# Nanobody mutations at the surface of an Alba-like protein

The starting design is a 123-residue nanobody whose CDR2 and CDR3 lie across a helical face and neighboring loop of the target, a DNA/RNA-binding protein Alba-like domain-containing protein from candidate division MSBL1.

Target sequence: MEEIRIGEKSKGEYISAVLWAFRNSHDSVVVAGLGTRISKSFDIVGEVVETLDNVEKKNSETFEKEGVPGIRITLSKREVEK

Starting design: QVQLQESGGGLVQAGGSLRLTCALSERISGNYVMGWFRQPPGKEREFVASLLWKYGAAHYTDSVKGRFTISRDNAENTLYLQMNSLKTEDTAVYYCAAEPARYFIDSDDWDYWGQGTQVTVSS

Structure prediction before any mutation:
Amino acid sequence: MEEIRIGEKSKGEYISAVLWAFRNSHDSVVVAGLGTRISKSFDIVGEVVETLDNVEKKNSETFEKEGVPGIRITLSKREVEK
Amino acid sequence: QVQLQESGGGLVQAGGSLRLTCALSERISGNYVMGWFRQPPGKEREFVASLLWKYGAAHYTDSVKGRFTISRDNAENTLYLQMNSLKTEDTAVYYCAAEPARYFIDSDDWDYWGQGTQVTVSS
């Protein structure tokens, strides 16, 4: 399972990284954000789900690292009807 | 239908630079992943670089990172590939391609292709 940790790069760069992770045969991708990056993480996930026909948010889990809250958002492929 | 037309190929010495241009015949509605591929002599076509059009966000194959830059001009509806520090192994026919972002993760091949432009790097 590929994990993409949100940092200083642009939103577009992270969205592109998620798209390529799915194309490279990953079935699930985790988008993880710590502290001030939580809102950016949700923004990225929202755009990915809007952009792709066949990806959905499966769950999100809160965590804490050294007193700082974070989020791990799991995205998964779903089957495309053809 | 959208058509893609490459230009800017040619003969260049190793270490030199070229800039490829891909003109799109019409604005493509929605979000697209644009890309450059290349086919070296006697080899299969291989991925070089892509750009998520809405954001201008680039992705590169490892062998070109730091040497090639993909970019776009949204107003001119044009995709570019700046190729620096060229090596003889960069010799290939280069193709521009486009794929709707919504299908990107499941498609077997890209929807739209240009005719190709020859890049030859001599030692």
């Amino acid at each position: 399972m590929e994990e993409i940790r949100i940092g200083e790069k642009s939103k577009g760069e992270y969205i592109s990284a998620v798209l390529w992770a799915f194309r490279n045969s990953h079935d699930s991708v985790v988008v993880a954000g710590l502290g001030t990056r939580i809102s950016k993480s949700f923004d990225i996930v929202g755009e990915v789900v809007e952009t792709l026909d066949n990806v959905e948010k499966k769950n999100s889990e809160t965590f804490e690292k050294e007193g700082v809250p974070g989020i791990r958002i799991t995205l998964s492929k779903r089957e495309v009807e053809k | 239908q959208v058509q893609l037309q490459e230009s800017g190929g040619g003969l260049v010495q190793a270490g030199g630079s070229l800039r490829l241009t891909c003109a799109l015949s019409e604005r493509i509605s929605g979000n697209y992943v644009m890309g450059w591929f290349r086919q070296p002599p006697g080899k299969e076509r291989e991925f070089v670089a892509s750009l998520l059009w809405k954001y201008g966000a680039a992705h590169y194959t490892d062998s070109v990172k730091g040497r090639f830059t993909i970019s776009r001009d949204n107003a001119e509806n044009t995709l570019y590939l700046q190729m620096n520090s060229l090596k003889t192994e960069d010799t290939a026919v280069y193709y521009c391609a486009a794929e709707p972002a919504r299908y990107f993760i499941d498609s077997d091949d890209w929807d739209y292709w240009g005719q190709g432009t020859q890049v030859t790097v001599s030692s």

Numbering runs sequentially along each chain, with no antibody scheme. Binder Phe47, Leu52, His59, Phe104 and Ile105 cover a hydrophobic patch around target Leu19 and Trp20, while binder Lys54 and Arg102 form salt bridges with target Glu47 and Asp53. All structures and effects here come from computer predictions, with nothing measured in a lab.

## Round 1: P100R+A101L

In CDR3, Pro100 has no lasting target contact, and Ala101 grazes target Thr51 and Leu52. The pair is predicted to be neutral, so the starting sequence remains the working design. Leu101 reaches target Leu19 and Leu52, while Arg100 finds no partner. Packing lost by binder Ser50 and Tyr55 may offset the gain.

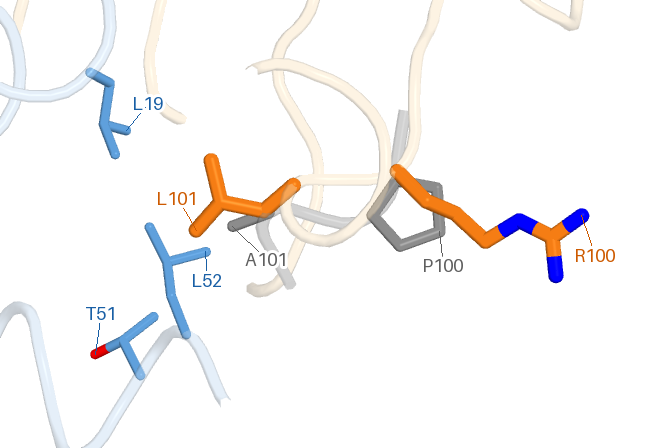
A101L and P100R, with old side chains in gray, new ones in orange, and target Leu19, Thr51 and Leu52 in blue. Dashes in these pictures mark polar contacts in a single prediction; some don't hold up in repeat predictions, and the text doesn't count them.

## Round 2: N31D+L52Q+Y103H

Binder Leu52 in CDR2 rests on target Ile15 and Leu19; Asn31 and Tyr103 only brush target Thr51 and Asp53. Predicted affinity falls sharply, and no reliable pose emerges. A polar glutamine on the hydrophobic patch is a plausible cause, though it is not tested alone.

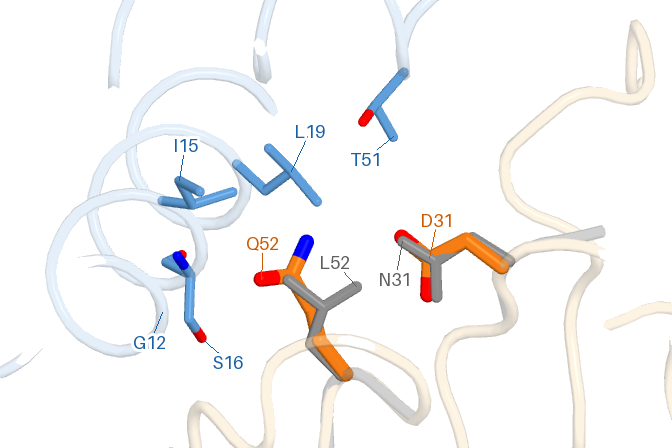
L52Q and N31D laid onto the earlier pose, with target Ile15, Leu19 and Thr51.

## Round 3: Y55N+I105R

Tyr55 in CDR2 covers target Lys11, Gly12 and Ile15 and hydrogen-bonds to target Glu47. Ile105 in CDR3 nestles among target Leu19, Phe22, Leu52, Asn54 and Lys77. The mutations are predicted to be strongly deleterious, leaving the binder's placement uncertain. Losing the ring and putting charge into a largely nonpolar pocket could both contribute.

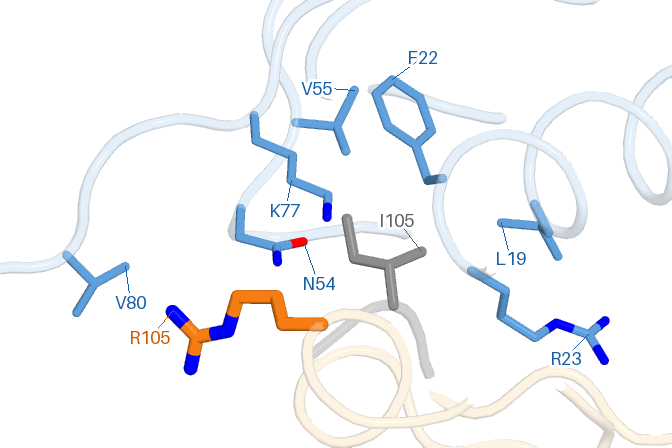
I105R with target Leu19, Phe22, Asn54 and Lys77.

## Round 4: F104E+I105V

Binder Phe104 lies against target Leu19, Trp20 and Arg23, next to the pocket holding binder Ile105. Changing both is expected to hurt badly. No dependable complex is modelled, perhaps because glutamate cannot replace the ring's hydrophobic surface and valine underfills the pocket.

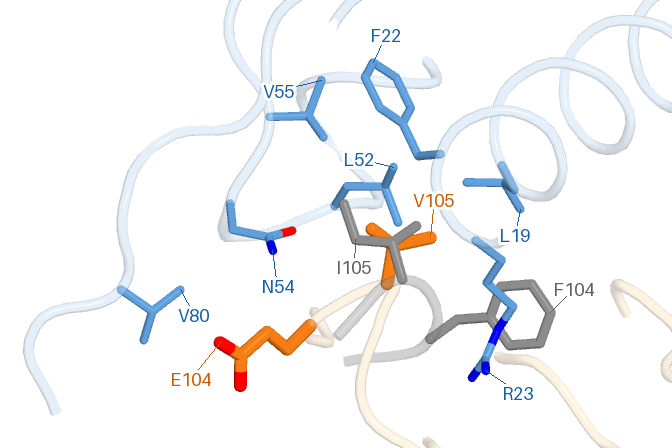
F104E and I105V with target Leu19, Phe22 and Arg23.

## Round 5: Y55R+A101D

Binder Tyr55 spans target Gly12, Ile15 and Glu47, and Ala101 sits at the edge of target Thr51 and Leu52. The pair is predicted to destabilize the complex greatly, and the pose is unresolved. Both mutations bring charge near nonpolar surface, where shedding water is probably costly.

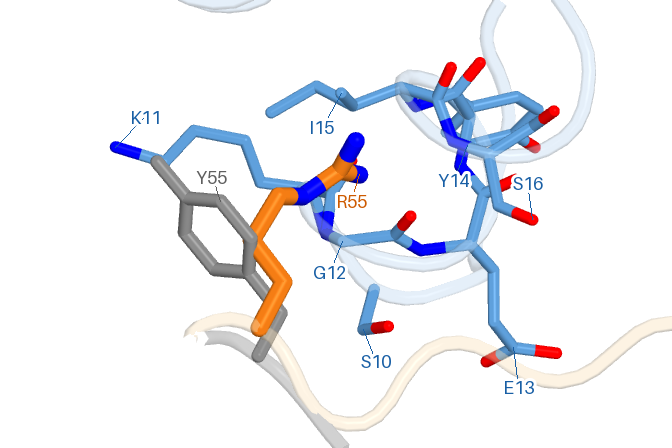
Y55R laid onto the earlier pose, with target Lys11, Gly12 and Ile15.

## Round 6: V33I+A101L+S107Q

Val33 in CDR1 skims target Leu19, binder Ala101 makes only light contact, and binder Ser107 hydrogen-bonds to target Arg23. Predicted affinity stays about level, and nothing is kept. Leu101 meets target Leu19 and Thr51, Gln107 bonds to target Arg23 through its backbone, and Ile33 grazes target Trp20. The contacts do not explain why the added packing brings no gain.

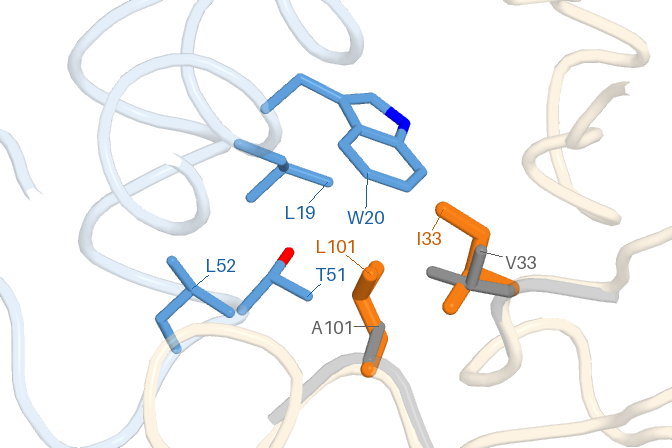
A101L and V33I with target Leu19, Trp20 and Thr51.

## Round 7: Y55F+F104A+D106N

Binder Tyr55 and Asp106 hydrogen-bond to target Glu47 and Asn54, while Phe104 covers target Leu19 and Trp20. The combination is predicted to be deleterious. Phe55 keeps target Gly12 and Ile15 but loses Glu47, Ala104 retains only a backbone bond to target Arg23, and Asn106 hardly engages. These losses apparently outweigh a new salt bridge from binder Glu99 to target Arg23.

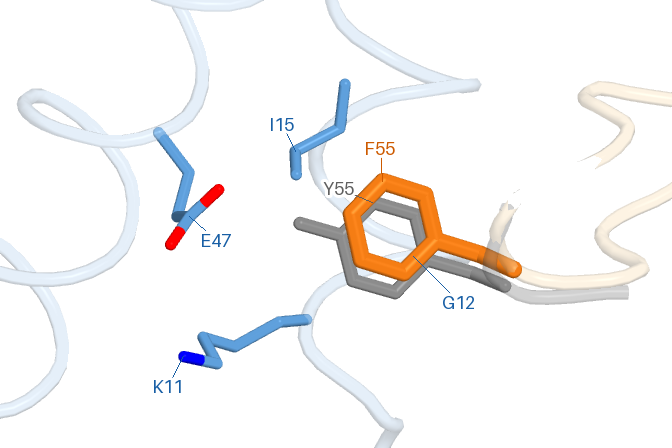
Y55F with target Gly12, Ile15 and Glu47.

## Round 8: A58T+I105L+W110Y

Binder Ala58 and Trp110 lightly touch target Ser16 and Arg23, and Ile105 fills the pocket by target Phe22. Predicted affinity drops steeply, with no trustworthy pose. The pocket may need isoleucine's particular branching, although the other mutations could disturb the binder's loops.

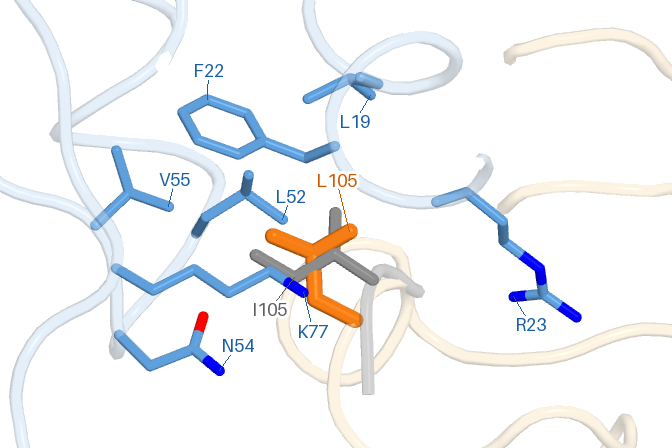
I105L with target Leu19, Phe22 and Leu52.

## Round 9: L52V+Y55F+F104Y

Binder Leu52, Tyr55 and Phe104 line the target helix carrying Ile15, Leu19 and Trp20. The mutations are expected to hurt severely, and the binder cannot be placed reliably. Each is chemically conservative, but a shorter side chain, a lost hydroxyl and an added hydroxyl may together spoil a close fit.

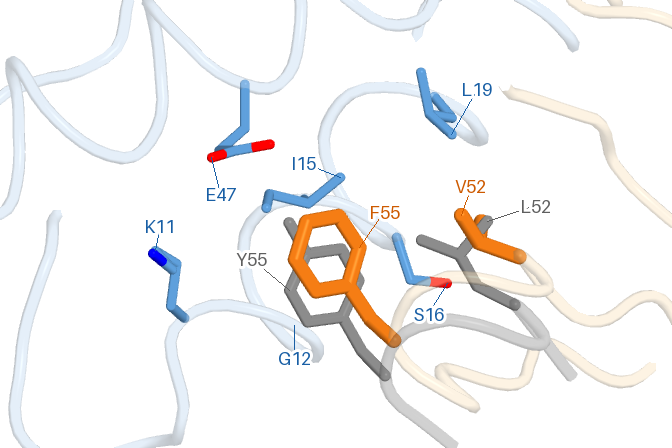
Y55F and L52V with target Ile15, Leu19 and Glu47.

## Round 10: E99V+A101L+S107Q

In CDR3, Glu99 has no regular partner, Ala101 grazes target Thr51 and Leu52, and Ser107 bonds to target Arg23. The set is predicted to be beneficial and becomes the working design. Leu101 and Gln107 repeat their round 6 contacts, while Val99 stays off the target. The difference from that round is E99V in place of V33I, suggesting an indirect effect, perhaps on loop shape.

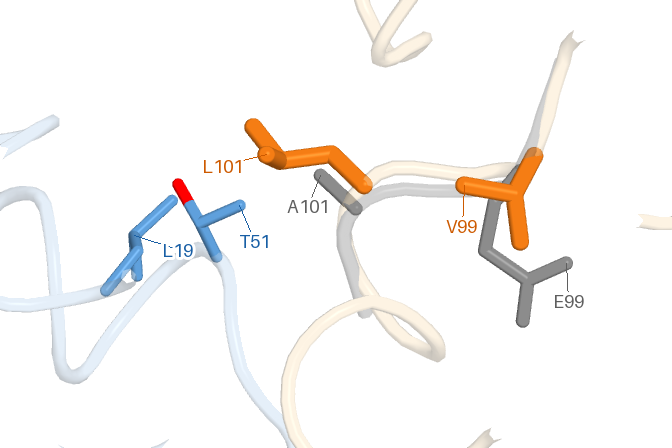
A101L and E99V with target Leu19 and Thr51.

## Round 11: L101K+F104L

Binder Leu101 leans on target Leu19 and Thr51, and Phe104 on target Leu19, Trp20 and Arg23. The pair is predicted to be highly deleterious, giving no settled pose. A charged lysine and a smaller, nonaromatic leucine probably weaken the hydrophobic cover over target Leu19.

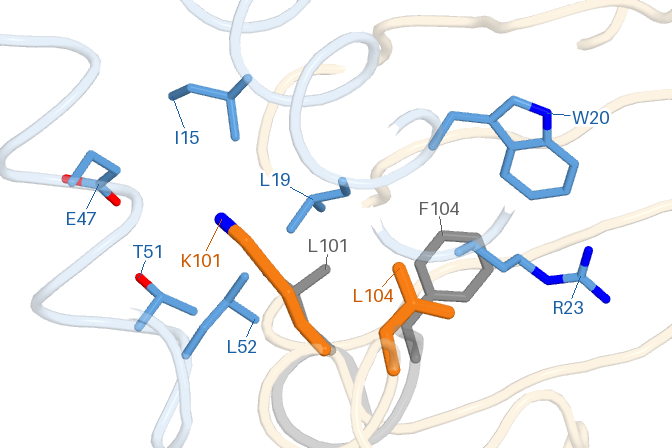
F104L and L101K with target Leu19, Trp20, Arg23 and Thr51.

## Round 12: A57K+L101H

Ala57 in CDR2 sits against target Gly12, and binder Leu101 against target Leu19 and Thr51. Predicted affinity falls a long way, and the arrangement becomes uncertain. Lysine may lack room so near the helix, and histidine may be too polar for the leucine's site.

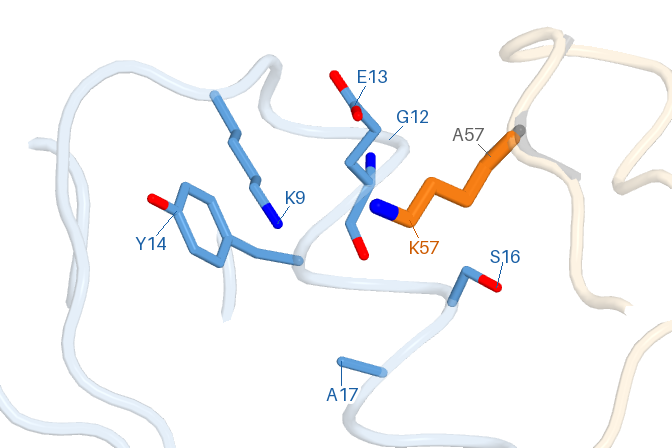
A57K laid onto the earlier pose, with target Gly12, Glu13 and Ser16.

## Round 13: L52M+D108Q

Binder Leu52 contacts target Ile15, Ser16 and Leu19, and the backbone of binder Asp108 bonds to target Arg23. The pair is predicted to stabilize the complex, and both mutations enter the working design. Met52 rests on target Ser16 and Leu19, Gln108 only brushes target Arg23, and binder Ser50 loses its bond to target Trp20. The contacts show no obvious gain, though flexible methionine may fit with less strain.

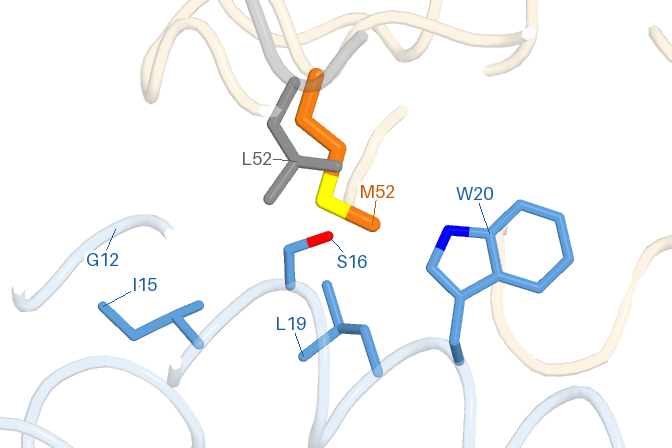
L52M with target Ile15, Ser16 and Leu19.

## Round 14: M52L+P100R

Binder Met52 lies on target Ser16 and Leu19, while Pro100 has no stable contact. This change is expected to hurt. The restored leucine regains target Ile15 and binder Ser50 again bonds to target Trp20, but Arg100 remains unpaired. Together with round 13, this suggests a preference for methionine, although losing proline's rigidity could also matter.

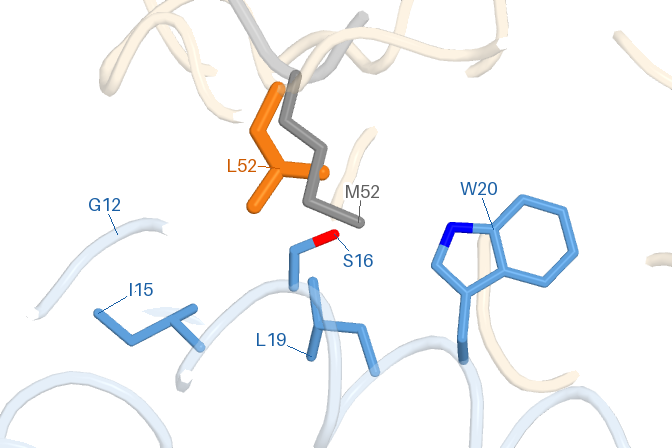
M52L with target Ile15, Ser16, Leu19 and Trp20.

## Round 15: S50G+Y55H+R102F

Binder Ser50 now only skims target Trp20, and Arg102 skims target Thr51, Leu52 and Asp53; Tyr55 holds target Gly12, Ile15 and Glu47. The trio is predicted to be strongly deleterious. His55 keeps the tyrosine's partners and hydrogen bond, and Gly50 and Phe102 remain marginal, so the contacts do not account for so large a loss.

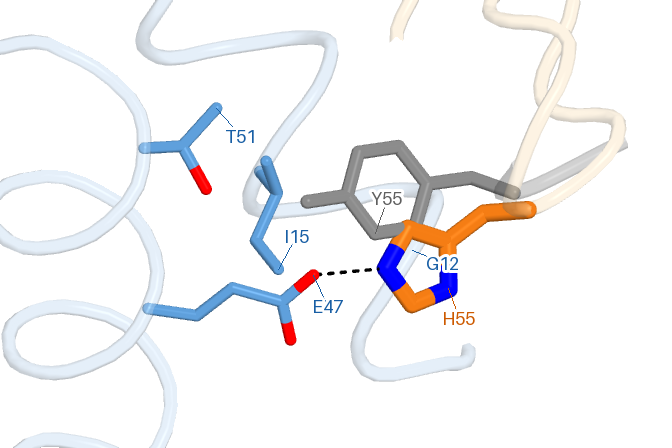
Y55H with target Gly12, Ile15 and Glu47.

## Round 16: Y103D+Q108D

In CDR3, Tyr103 has no persistent contact and Gln108 grazes target Arg23. Predicted affinity rises, and the working design takes both mutations. Asp108 recovers its backbone bond to target Arg23, while Asp103 has no partner. Binder Arg102 and Ile105 engage target Asn54 as binder Asp106 lets go. Negative charge near target Arg23 or a resettled loop may help, but neither mutation is isolated.

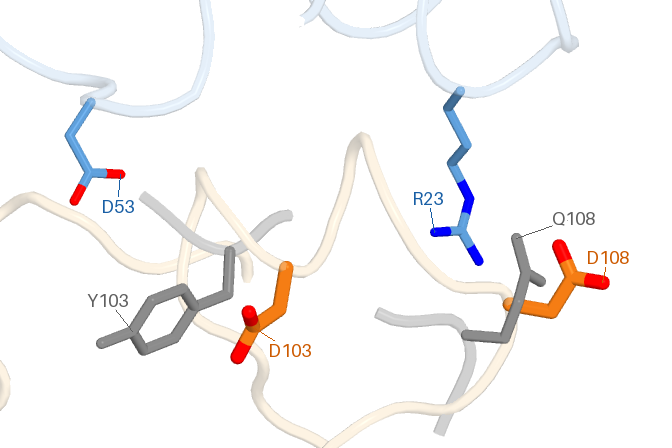
Q108D and Y103D with target Arg23 and Asp53.

## Round 17: K54W+D106N

Lys54 in CDR2 forms a salt bridge with target Glu47, and binder Asp106 brushes target Asn54 and Lys77. The pair is predicted to destabilize the complex. Trp54 finds no lasting partner, while Asn106 hydrogen-bonds to target Lys77. That bond probably fails to repay the lost charge pair.

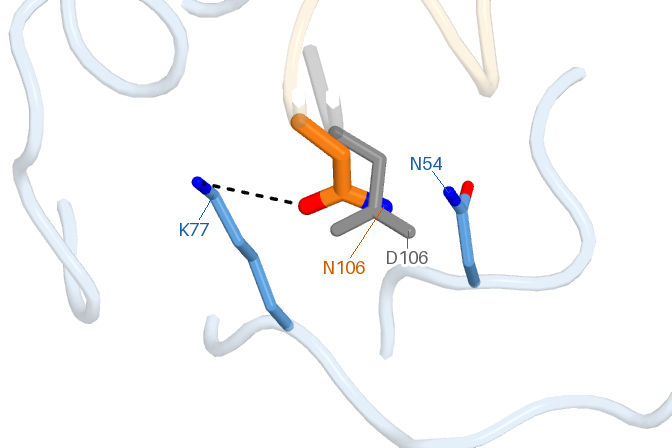
D106N with target Asn54 and Lys77.

## Round 18: H59W+F104Q

Binder His59 and Phe104 both press against target Trp20, with Phe104 also reaching target Leu19 and Arg23. Replacing them is expected to hurt greatly, and no credible pose results. The larger Trp59 may crowd the site, while glutamine removes a ring that seems important for packing.

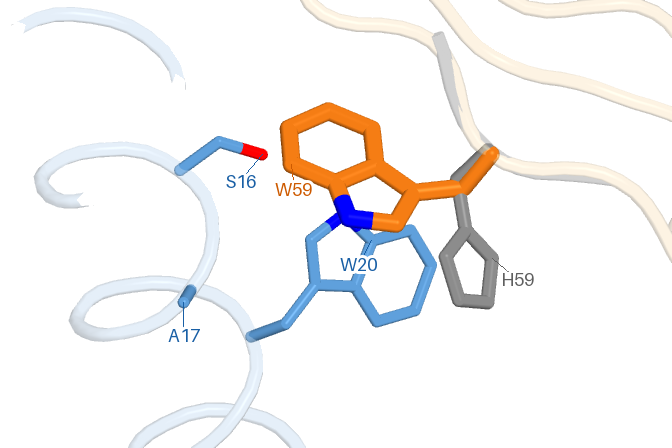
H59W laid onto the earlier pose, with target Ser16, Ala17 and Trp20.

## Round 19: S50L+R102T+D108L

Binder Ser50 grazes target Trp20, Arg102 forms a salt bridge with target Asp53, and Asp108 bonds through its backbone to target Arg23. Predicted affinity falls sharply. Leu50 settles against target Trp20 and Thr102 against target Leu52 and Asn54, but the salt bridge is gone and Leu108 scarcely reaches target Arg23. The added packing seems a poor exchange for these polar contacts.

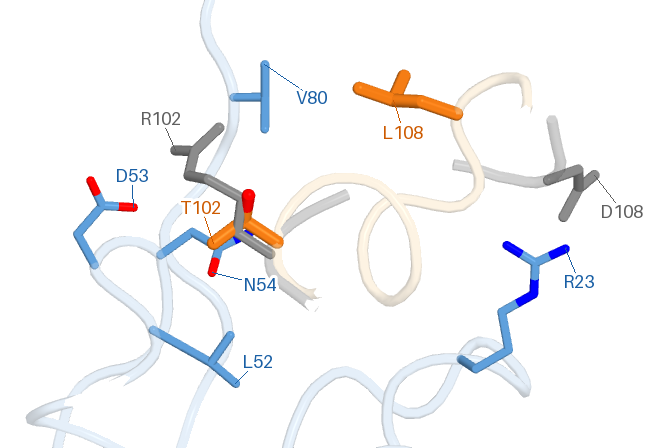
R102T and D108L with target Arg23, Asp53 and Asn54.

## L52M+E99V+A101L+Y103D+S107Q

The working design from round 16 is the best overall. It has a confidently modelled interface and is predicted to be a large improvement on the start.

Final design: QVQLQESGGGLVQAGGSLRLTCALSERISGNYVMGWFRQPPGKEREFVASLMWKYGAAHYTDSVKGRFTISRDNAENTLYLQMNSLKTEDTAVYYCAAVPLRDFIDQDDWDYWGQGTQVTVSS

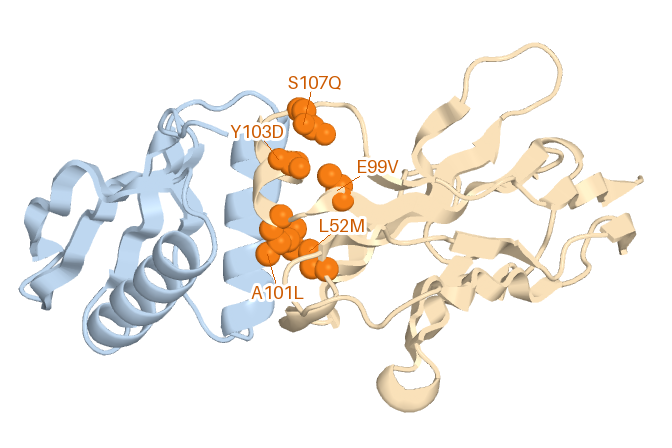
The final complex, with the target pale blue, the binder pale orange and side chains that differ from the start as orange spheres.

## What the predictions favor

The predictions favor close hydrophobic cover over target Leu19, Trp20 and Phe22. Binder Phe104 and Ile105 form its center, supported by Phe47, Met52, His59 and Leu101. Alongside, binder Tyr55 supplies a ring for target Gly12 and Ile15 and a hydroxyl for target Glu47. Every variant replacing Tyr55, Phe104 or Ile105 is predicted to be worse, even with similar side chains, though each also carries other mutations.

At the rim, the favored design pairs binder Lys54 with target Glu47 and binder Arg102 with target Asp53, and offers the backbones of Gln107 and Asp108 to target Arg23. Binder Val99 and Asp103 make no lasting contact, so any benefit from them is probably indirect.

The predictions argue against polar or charged side chains at binder positions 52, 101, 104 and 105, against added bulk at 57 and 59, and against trading the rim's salt bridges for more hydrophobic surface.